The target was ribosome maturation factor RimP from Angustibacter.

Target sequence: MARHHQAGGGSDSSLQDAVRDAIAPAAADLGLVVEEVVAAPAGSRRLLRVVVDLADDRADDAAALSLDAVAEASRRISEVLDADDVVPGAYVLEVTSPGVDRPLTDPRHFRRNRRRKVEVRLRDGSSVTGRVVEAGEALELDVEGPKKGTTARRQIAWDDVLRGQVQVEFKPIDGARDHDDESDVDSEQED

Starting minibinder: MEIKVRLFKEDDEGPIELEAPSKEEAIEVIIKLADEEDSKKNDIVMVAFREGDTASVIILKNKR

Backbone model:
């Protein structure tokens, strides 16, 4: 029987591992993966942060993880942690989707960020900033061309990519989209 | 930038919304609310939105 009332220093990594192992099957049942489990202090309590994202077989659509999905995951994770008394004492459970500040380090991360502007740091020390078009056999970005008003499609081999970072974008507030059309969605569903 | 916090109590009295300037301050608010409750069985469910497309739910897990 494990002794959980030992709050020994340096045991945060074993708590994080125990939590991850306990909750990963429940996340998988919901079509999610556990990206990260972090334990940290939060005021008078311990914070347990769990980052979840869509499993890779569902990542074809770059849809953001819905609030309802995160809420369902949080209830399920909470129940699992209670059932085994995995986390001793009172704590704060945070279940969250990945934020824009997550470093992009594999193709799935880039696919989840299609249509977003990213800065890609390359292994040669340079950087390329552009909008993610596709992340298949290579990373494809739309980059502003040297001439004003032009864009160029760039393909970057994954071996050249060190990491990516989503960039904060300044959005117009007029609310008008250049397509007042659901047909963009309709025309893509012919398969 | 403000984080909207939505609190759901298990007795389903409906959500309570409040705003906090950061996630850390939102967590401090829910801890303060929990310290004011006499019941140790109530979880407080909080939902925070960020303009960076982050969806978060925060649950205060009380000691049994």

All structures and binding effects here were computed, and it would take experiments to confirm them.

The first variant changed the binder's E to R at position 10, I to R at position 27 and L to P at position 60. Against the target, this made for a better predicted binder, which became the reference. In the binder's first helix, I27 had only grazed target L47, whereas R27 lay against it and formed a salt bridge with target E94, replacing one from binder K23. P60, in strand 4, had less contact with target R45 than the leucine had, and R10 made no steady contact. Arginine's long stem and charged tip plausibly suited this mixed surface, though no edit was tested alone.

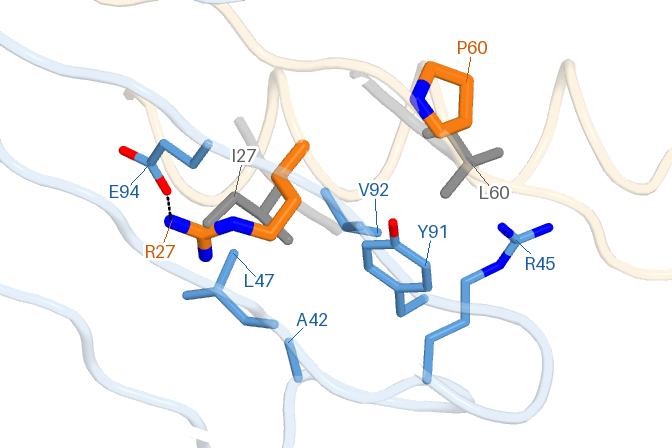
I to R at position 27 and L to P at position 60, with old side chains gray, new ones orange, and target residues including R45, L47 and E94 blue. Dashes in these pictures mark polar contacts in a single prediction; a bond that most other predictions lack is treated as absent in the text.

Next came A to L at position 34, in the same helix. Put simply, it was predicted to make the binder stick more tightly, and this variant became the reference. A34 had only brushed target R45, while L34 hydrogen-bonded to it through the backbone. Binder I31 moved from target V92 to A42, and binder D35 gained a hydrogen bond to the target's S44 backbone. Since any residue could offer a backbone, leucine may have helped by reseating the helix.

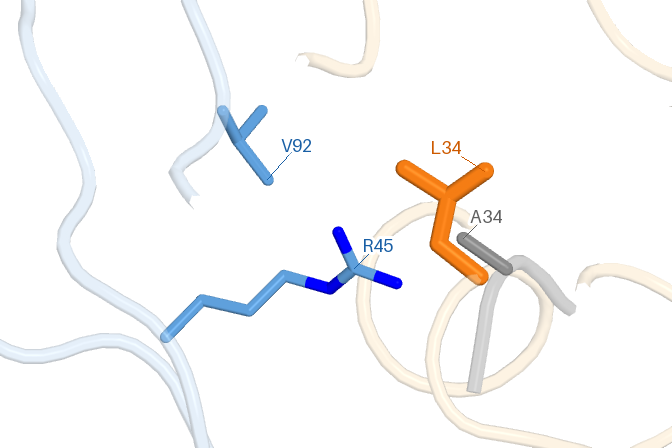
A to L at position 34 near target R45 and V92, with the old binder laid onto the new pose.

The following edit was I to F at position 58, in strand 4. Taken on its own, it appeared binding-neutral in the model, so the reference stayed. The ring kept the contact with target E94 and also reached V92, suggesting spare room that offered little reward for filling it.

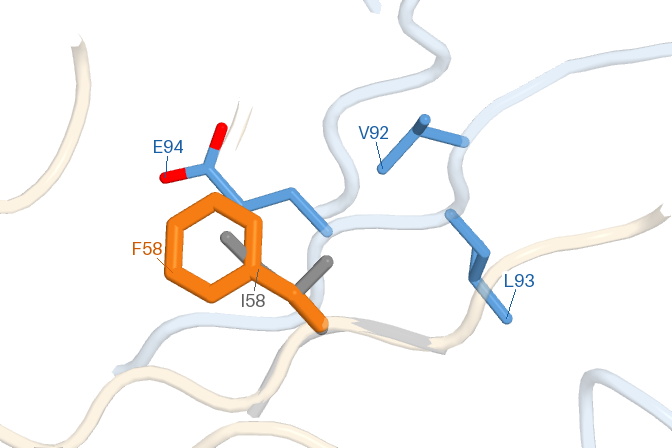
I to F at position 58, beside target V92, L93 and E94.

Another variant paired A to G at position 55 with I to L at position 58. In silico, the pair lowered affinity and was dropped. Binder G55 kept its backbone hydrogen bonds but lost the methyl that had rested against target L67 and V70. L58 made the same contacts as the tolerated phenylalanine, so glycine was the likelier cause.

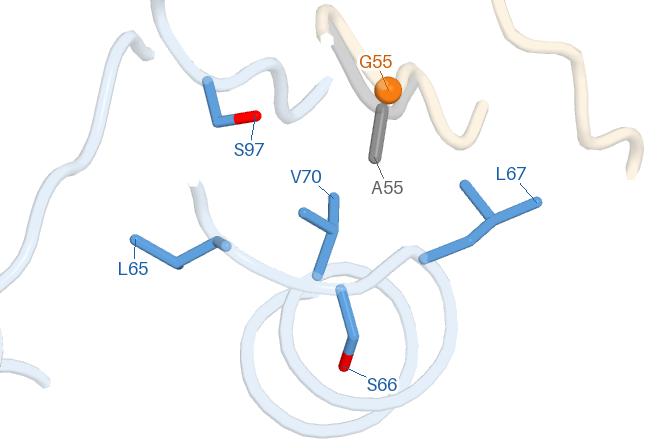
A to G at position 55, near target L67, V70 and S97.

Then came S to A at position 56, V to F at position 57 and N to S at position 62. Against the target, these made for a much worse predicted binder and were discarded. Binder A56 could not keep serine's hydrogen bond to target T96. F57 met target V70, A71 and S74 as valine had, but also reached L67, which lost contact with binder A48. Crowding or the missing hydroxyl could have been responsible, while position 62 was peripheral with either residue.

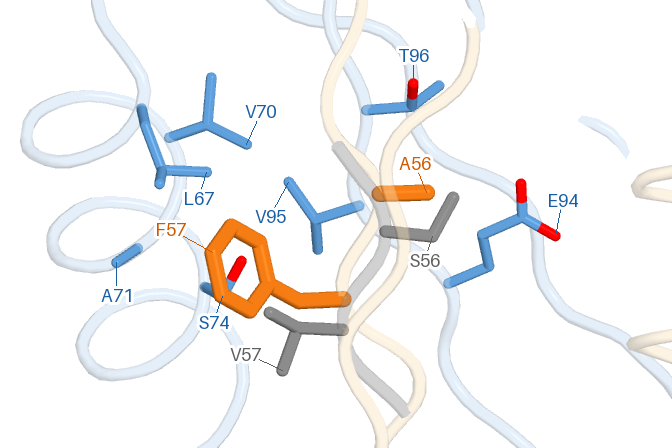
V to F at position 57 and S to A at position 56, with target L67, V70, A71, S74 and T96.

In strand 3, M to F at position 46 was tried with F to W at position 49. Put simply, the binder was predicted to stick less tightly, and the reference stood. Position 46 still touched target A71, and position 49 still only skimmed target L67 and E94, so the contacts did not explain the loss.

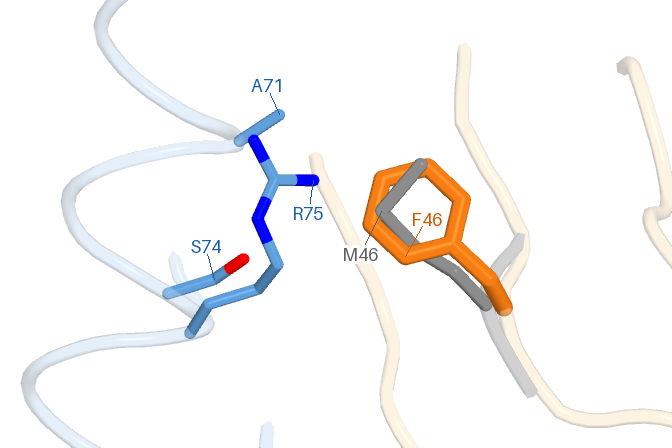
M to F at position 46, facing target A71, S74 and R75.

The next variant carried R to Y at position 50 and K to Q at position 63. Taken together, they appeared to disfavor binding in the model and were not kept. Binder Y50 leaned on target L67 and hydrogen-bonded to its backbone, where arginine had made only light contact. Q63 lost lysine's faint touch on target G89 and A90. The contacts offered no clear reason for the decline.

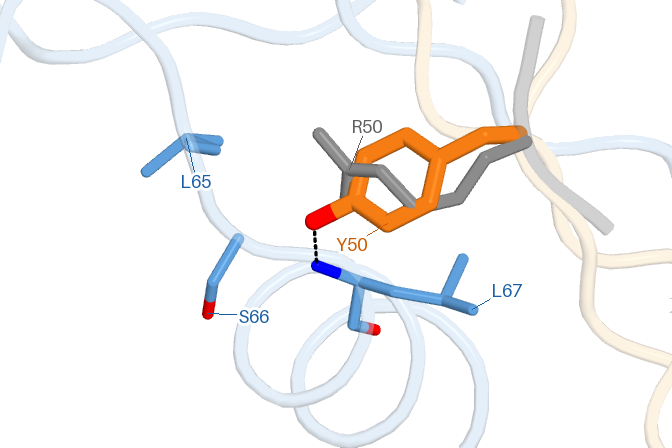
R to Y at position 50, alongside target L65, S66 and L67.

I to F at position 59 came with N to L at position 62. In silico, affinity fell sharply, and both were rejected. Binder F59 kept the backbone pairing with target L93, but its side chain met R75 instead of S74. The ring may have fitted poorly against that target helix, although L62, still at the margin, could have contributed.

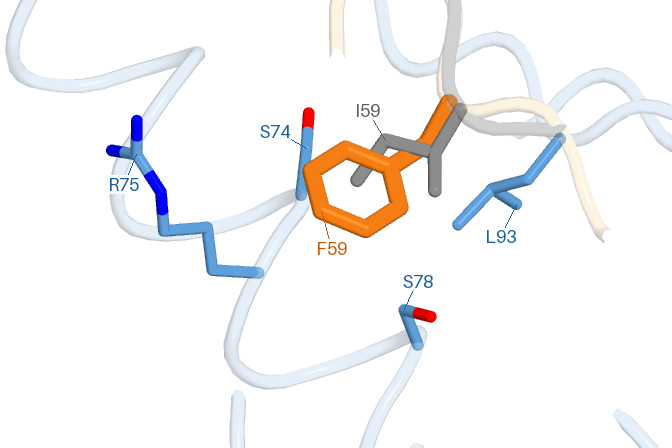
I to F at position 59, among target S74, R75, S78 and L93.

A further variant introduced L to D at position 34 and K to D at position 63. Against the target, this made for a far worse predicted binder, leaving the reference in place. Binder D34 formed a salt bridge with target R45, but the backbone hydrogen bond at that position disappeared, as did binder D35's bond to the target's S44 backbone. Binder A55 also lost some hydrogen bonding, and D63 lay against target G89. The new charge pair may not have repaid the disturbance around it.

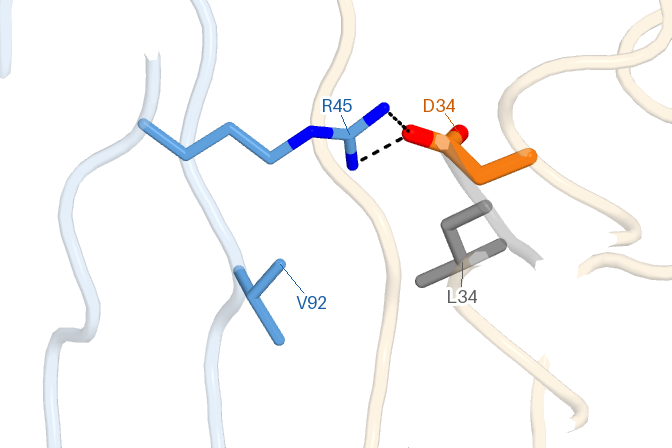
L to D at position 34, next to target R45 and V92.

Next were I to T at position 31, I to Q at position 59 and K to R at position 61. Put simply, the binder was expected to stick far less tightly, and the edits were dropped. Binder T31 lost contact with target A42, and Q59 exchanged nonpolar contact with target S74 for hydrogen bonding. R61 kept the salt bridge to target D82 but lost the hydrogen bond to S78. Replacing both isoleucines with polar residues was a plausible cost.

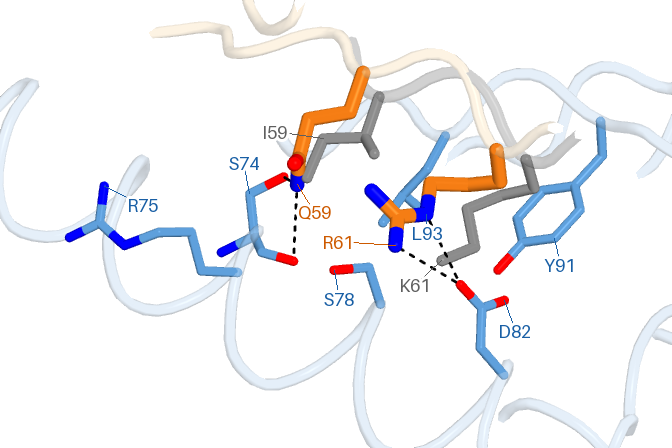
K to R at position 61 and I to Q at position 59, with target S74, S78, D82 and Y91.

Another set comprised D to G at position 35, F to Y at position 49 and P to A at position 60. Together, they appeared to strongly disfavor binding in the model and were discarded. No reliable bound arrangement emerged, so new contacts could not be read. Binder D35 had hydrogen-bonded to target S44 and paired with R45, while the other positions had little contact, making its removal the leading suspect.

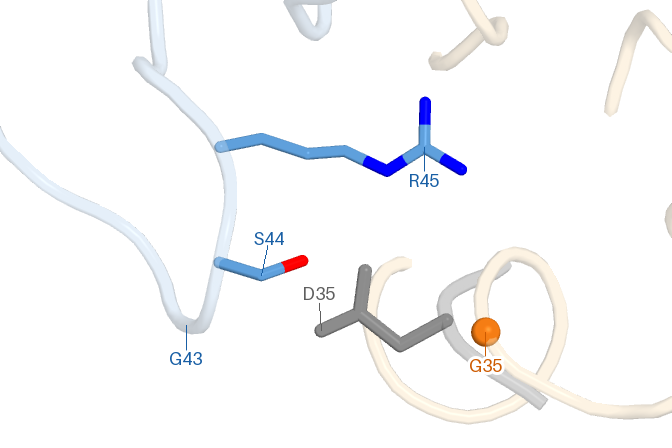
D to G at position 35 near target G43, S44 and R45, with the variant laid onto the earlier design's pose.

N to S at position 62 was then tried alone. In silico, affinity was about the same, and the reference stayed. Both residues only skirted the target near A90. This suggested that the earlier large loss involving this edit came from the changes at binder positions 56 and 57.

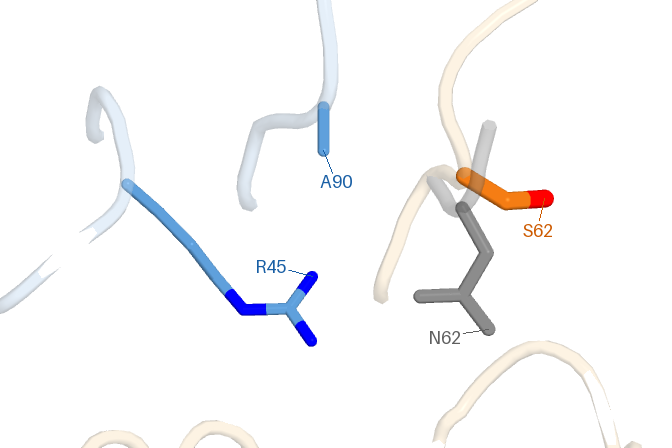
N to S at position 62, near target R45 and A90.

The next pair was V to L at position 29 and T to Q at position 54. Against the target, it made for a better predicted binder, which became the reference. At the start of strand 4, T54 had only brushed the target. The longer Q54 hydrogen-bonded to target T96 and the S97 backbone and lay against P98 and G99. Position 29 made no steady contact either way, so glutamine's reach seemed the likelier explanation, though it was not isolated.

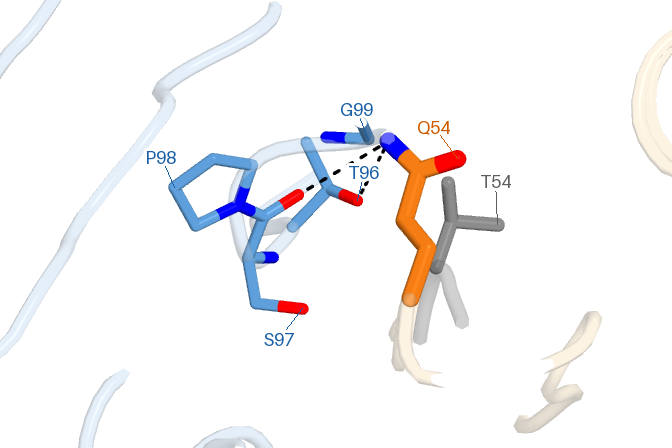
T to Q at position 54, along target T96, S97, P98 and G99.

S to G at position 39 was combined with D to Y at position 53, both in loops. Put simply, the binder was predicted to stick much less tightly, and neither was kept. Binder D53 had formed a salt bridge with target R116 and a backbone hydrogen bond to S97. Y53 lost both and met target V100, while G39 lost a faint contact with target R45. The whole binder shifted, perhaps because the charged anchor was gone.

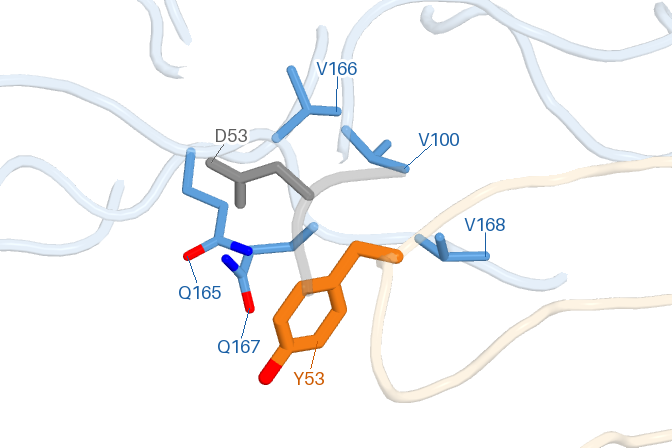
D to Y at position 53 near target V100 and Q165 to V168, with the old binder laid onto the new pose.

Then came A to M at position 48 and K to N at position 61. Taken together, they appeared binding-neutral in the model, so the reference stood. Binder M48 touched target L67 as alanine had. N61 gave up the salt bridge to target D82 and the bond to S78, but hydrogen-bonded to D82 and Y91, which may have compensated.

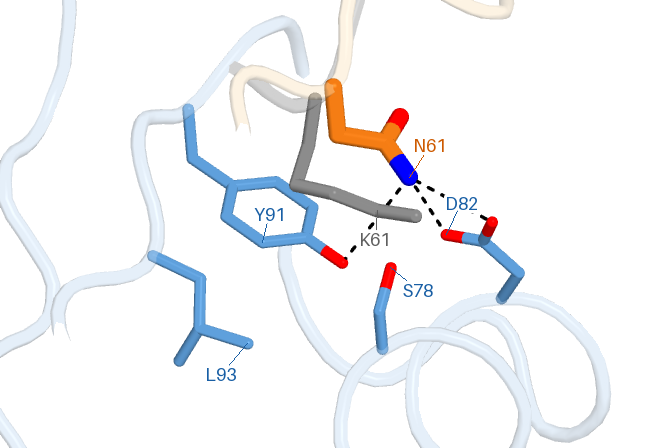
K to N at position 61, with target S78, D82 and Y91.

R to H at position 27 was paired with K to P at position 63. In silico, affinity was essentially unaltered, and the reference stayed. Binder H27 replaced the salt bridge to target E94 with a hydrogen bond and avoided arginine's like-charge approach to target R49, possibly an even trade. P63 still touched target G89 and A90 but lost the polar links to D85 and V87.

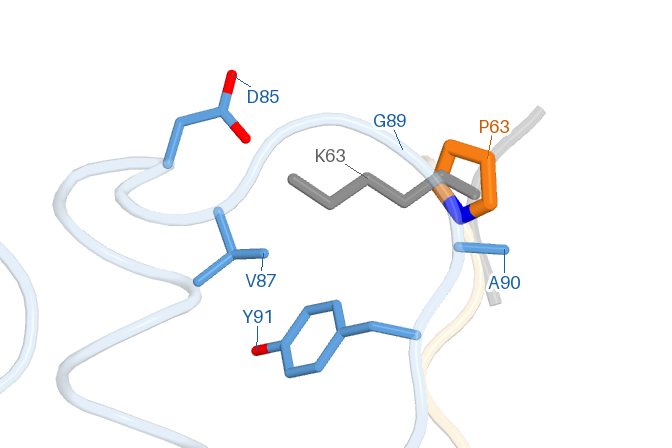
K to P at position 63, near target D85, V87, G89 and A90.

A variant then combined Q to L at position 54, A to M at position 55 and K to R at position 63. Against the target, these made for a much worse predicted binder and were rejected. Binder L54 lost glutamine's hydrogen bonds, and R63 kept only the salt bridge to target D85. M55 touched target L67 and V70 as alanine had, but binder A48 lost contact with L67. Missing hydrogen bonds and crowding were both plausible causes.

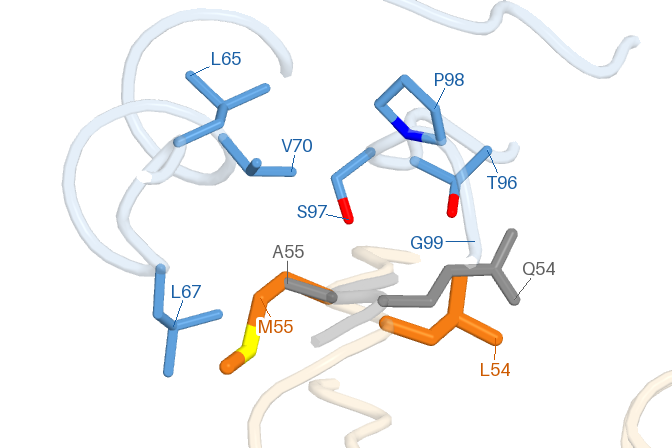
A to M at position 55 and Q to L at position 54, with target L67, V70 and T96 to G99.

The best design overall carried R10, R27, L29, L34, Q54 and P60. It was predicted to bind far better than the start, with a confidently modelled interface.

Final sequence: MEIKVRLFKRDDEGPIELEAPSKEEARELIIKLLDEEDSKKNDIVMVAFREGDQASVIIPKNKR

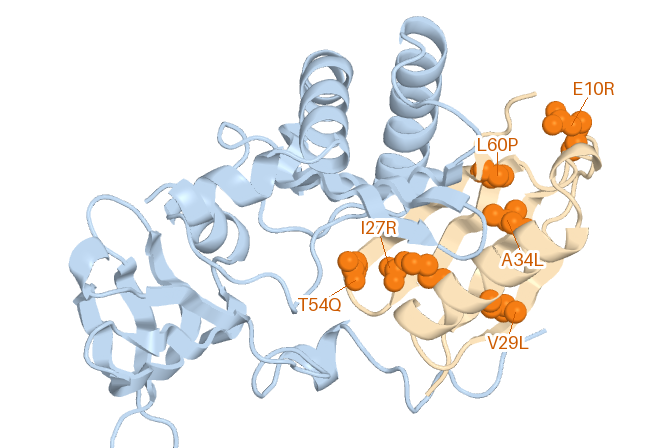
The final complex, with the target pale blue, the binder pale orange and side chains that differ from the start as orange spheres.

The predictions favored a binder strand that paired its backbone with target Y91, L93, V95 and S97. Along it, they favored compact nonpolar side chains (A55, V57 and I59) facing the target helix around V70 and S74, and hydrogen-bonding ones (Q54 and S56) at target T96. Binder position 61 suited a polar partner for target D82, and the acidic D53 suited target R116. On the binder's helix, they favored a hydrogen-bond donor at 27 for target E94, nonpolar I31 and L34 by target V92, and D35 for target S44 and R45.

Binder positions 58, 62 and 63 tolerated some substitutions. The changes to avoid, all inferred from combined edits, were glycine or extra bulk at 55, aromatic rings at 57 or 59, polar residues at 31, 34 or 59, and loss of the polar side chains at 35, 53, 54 or 56. Extra contacts alone did not reliably improve predicted binding.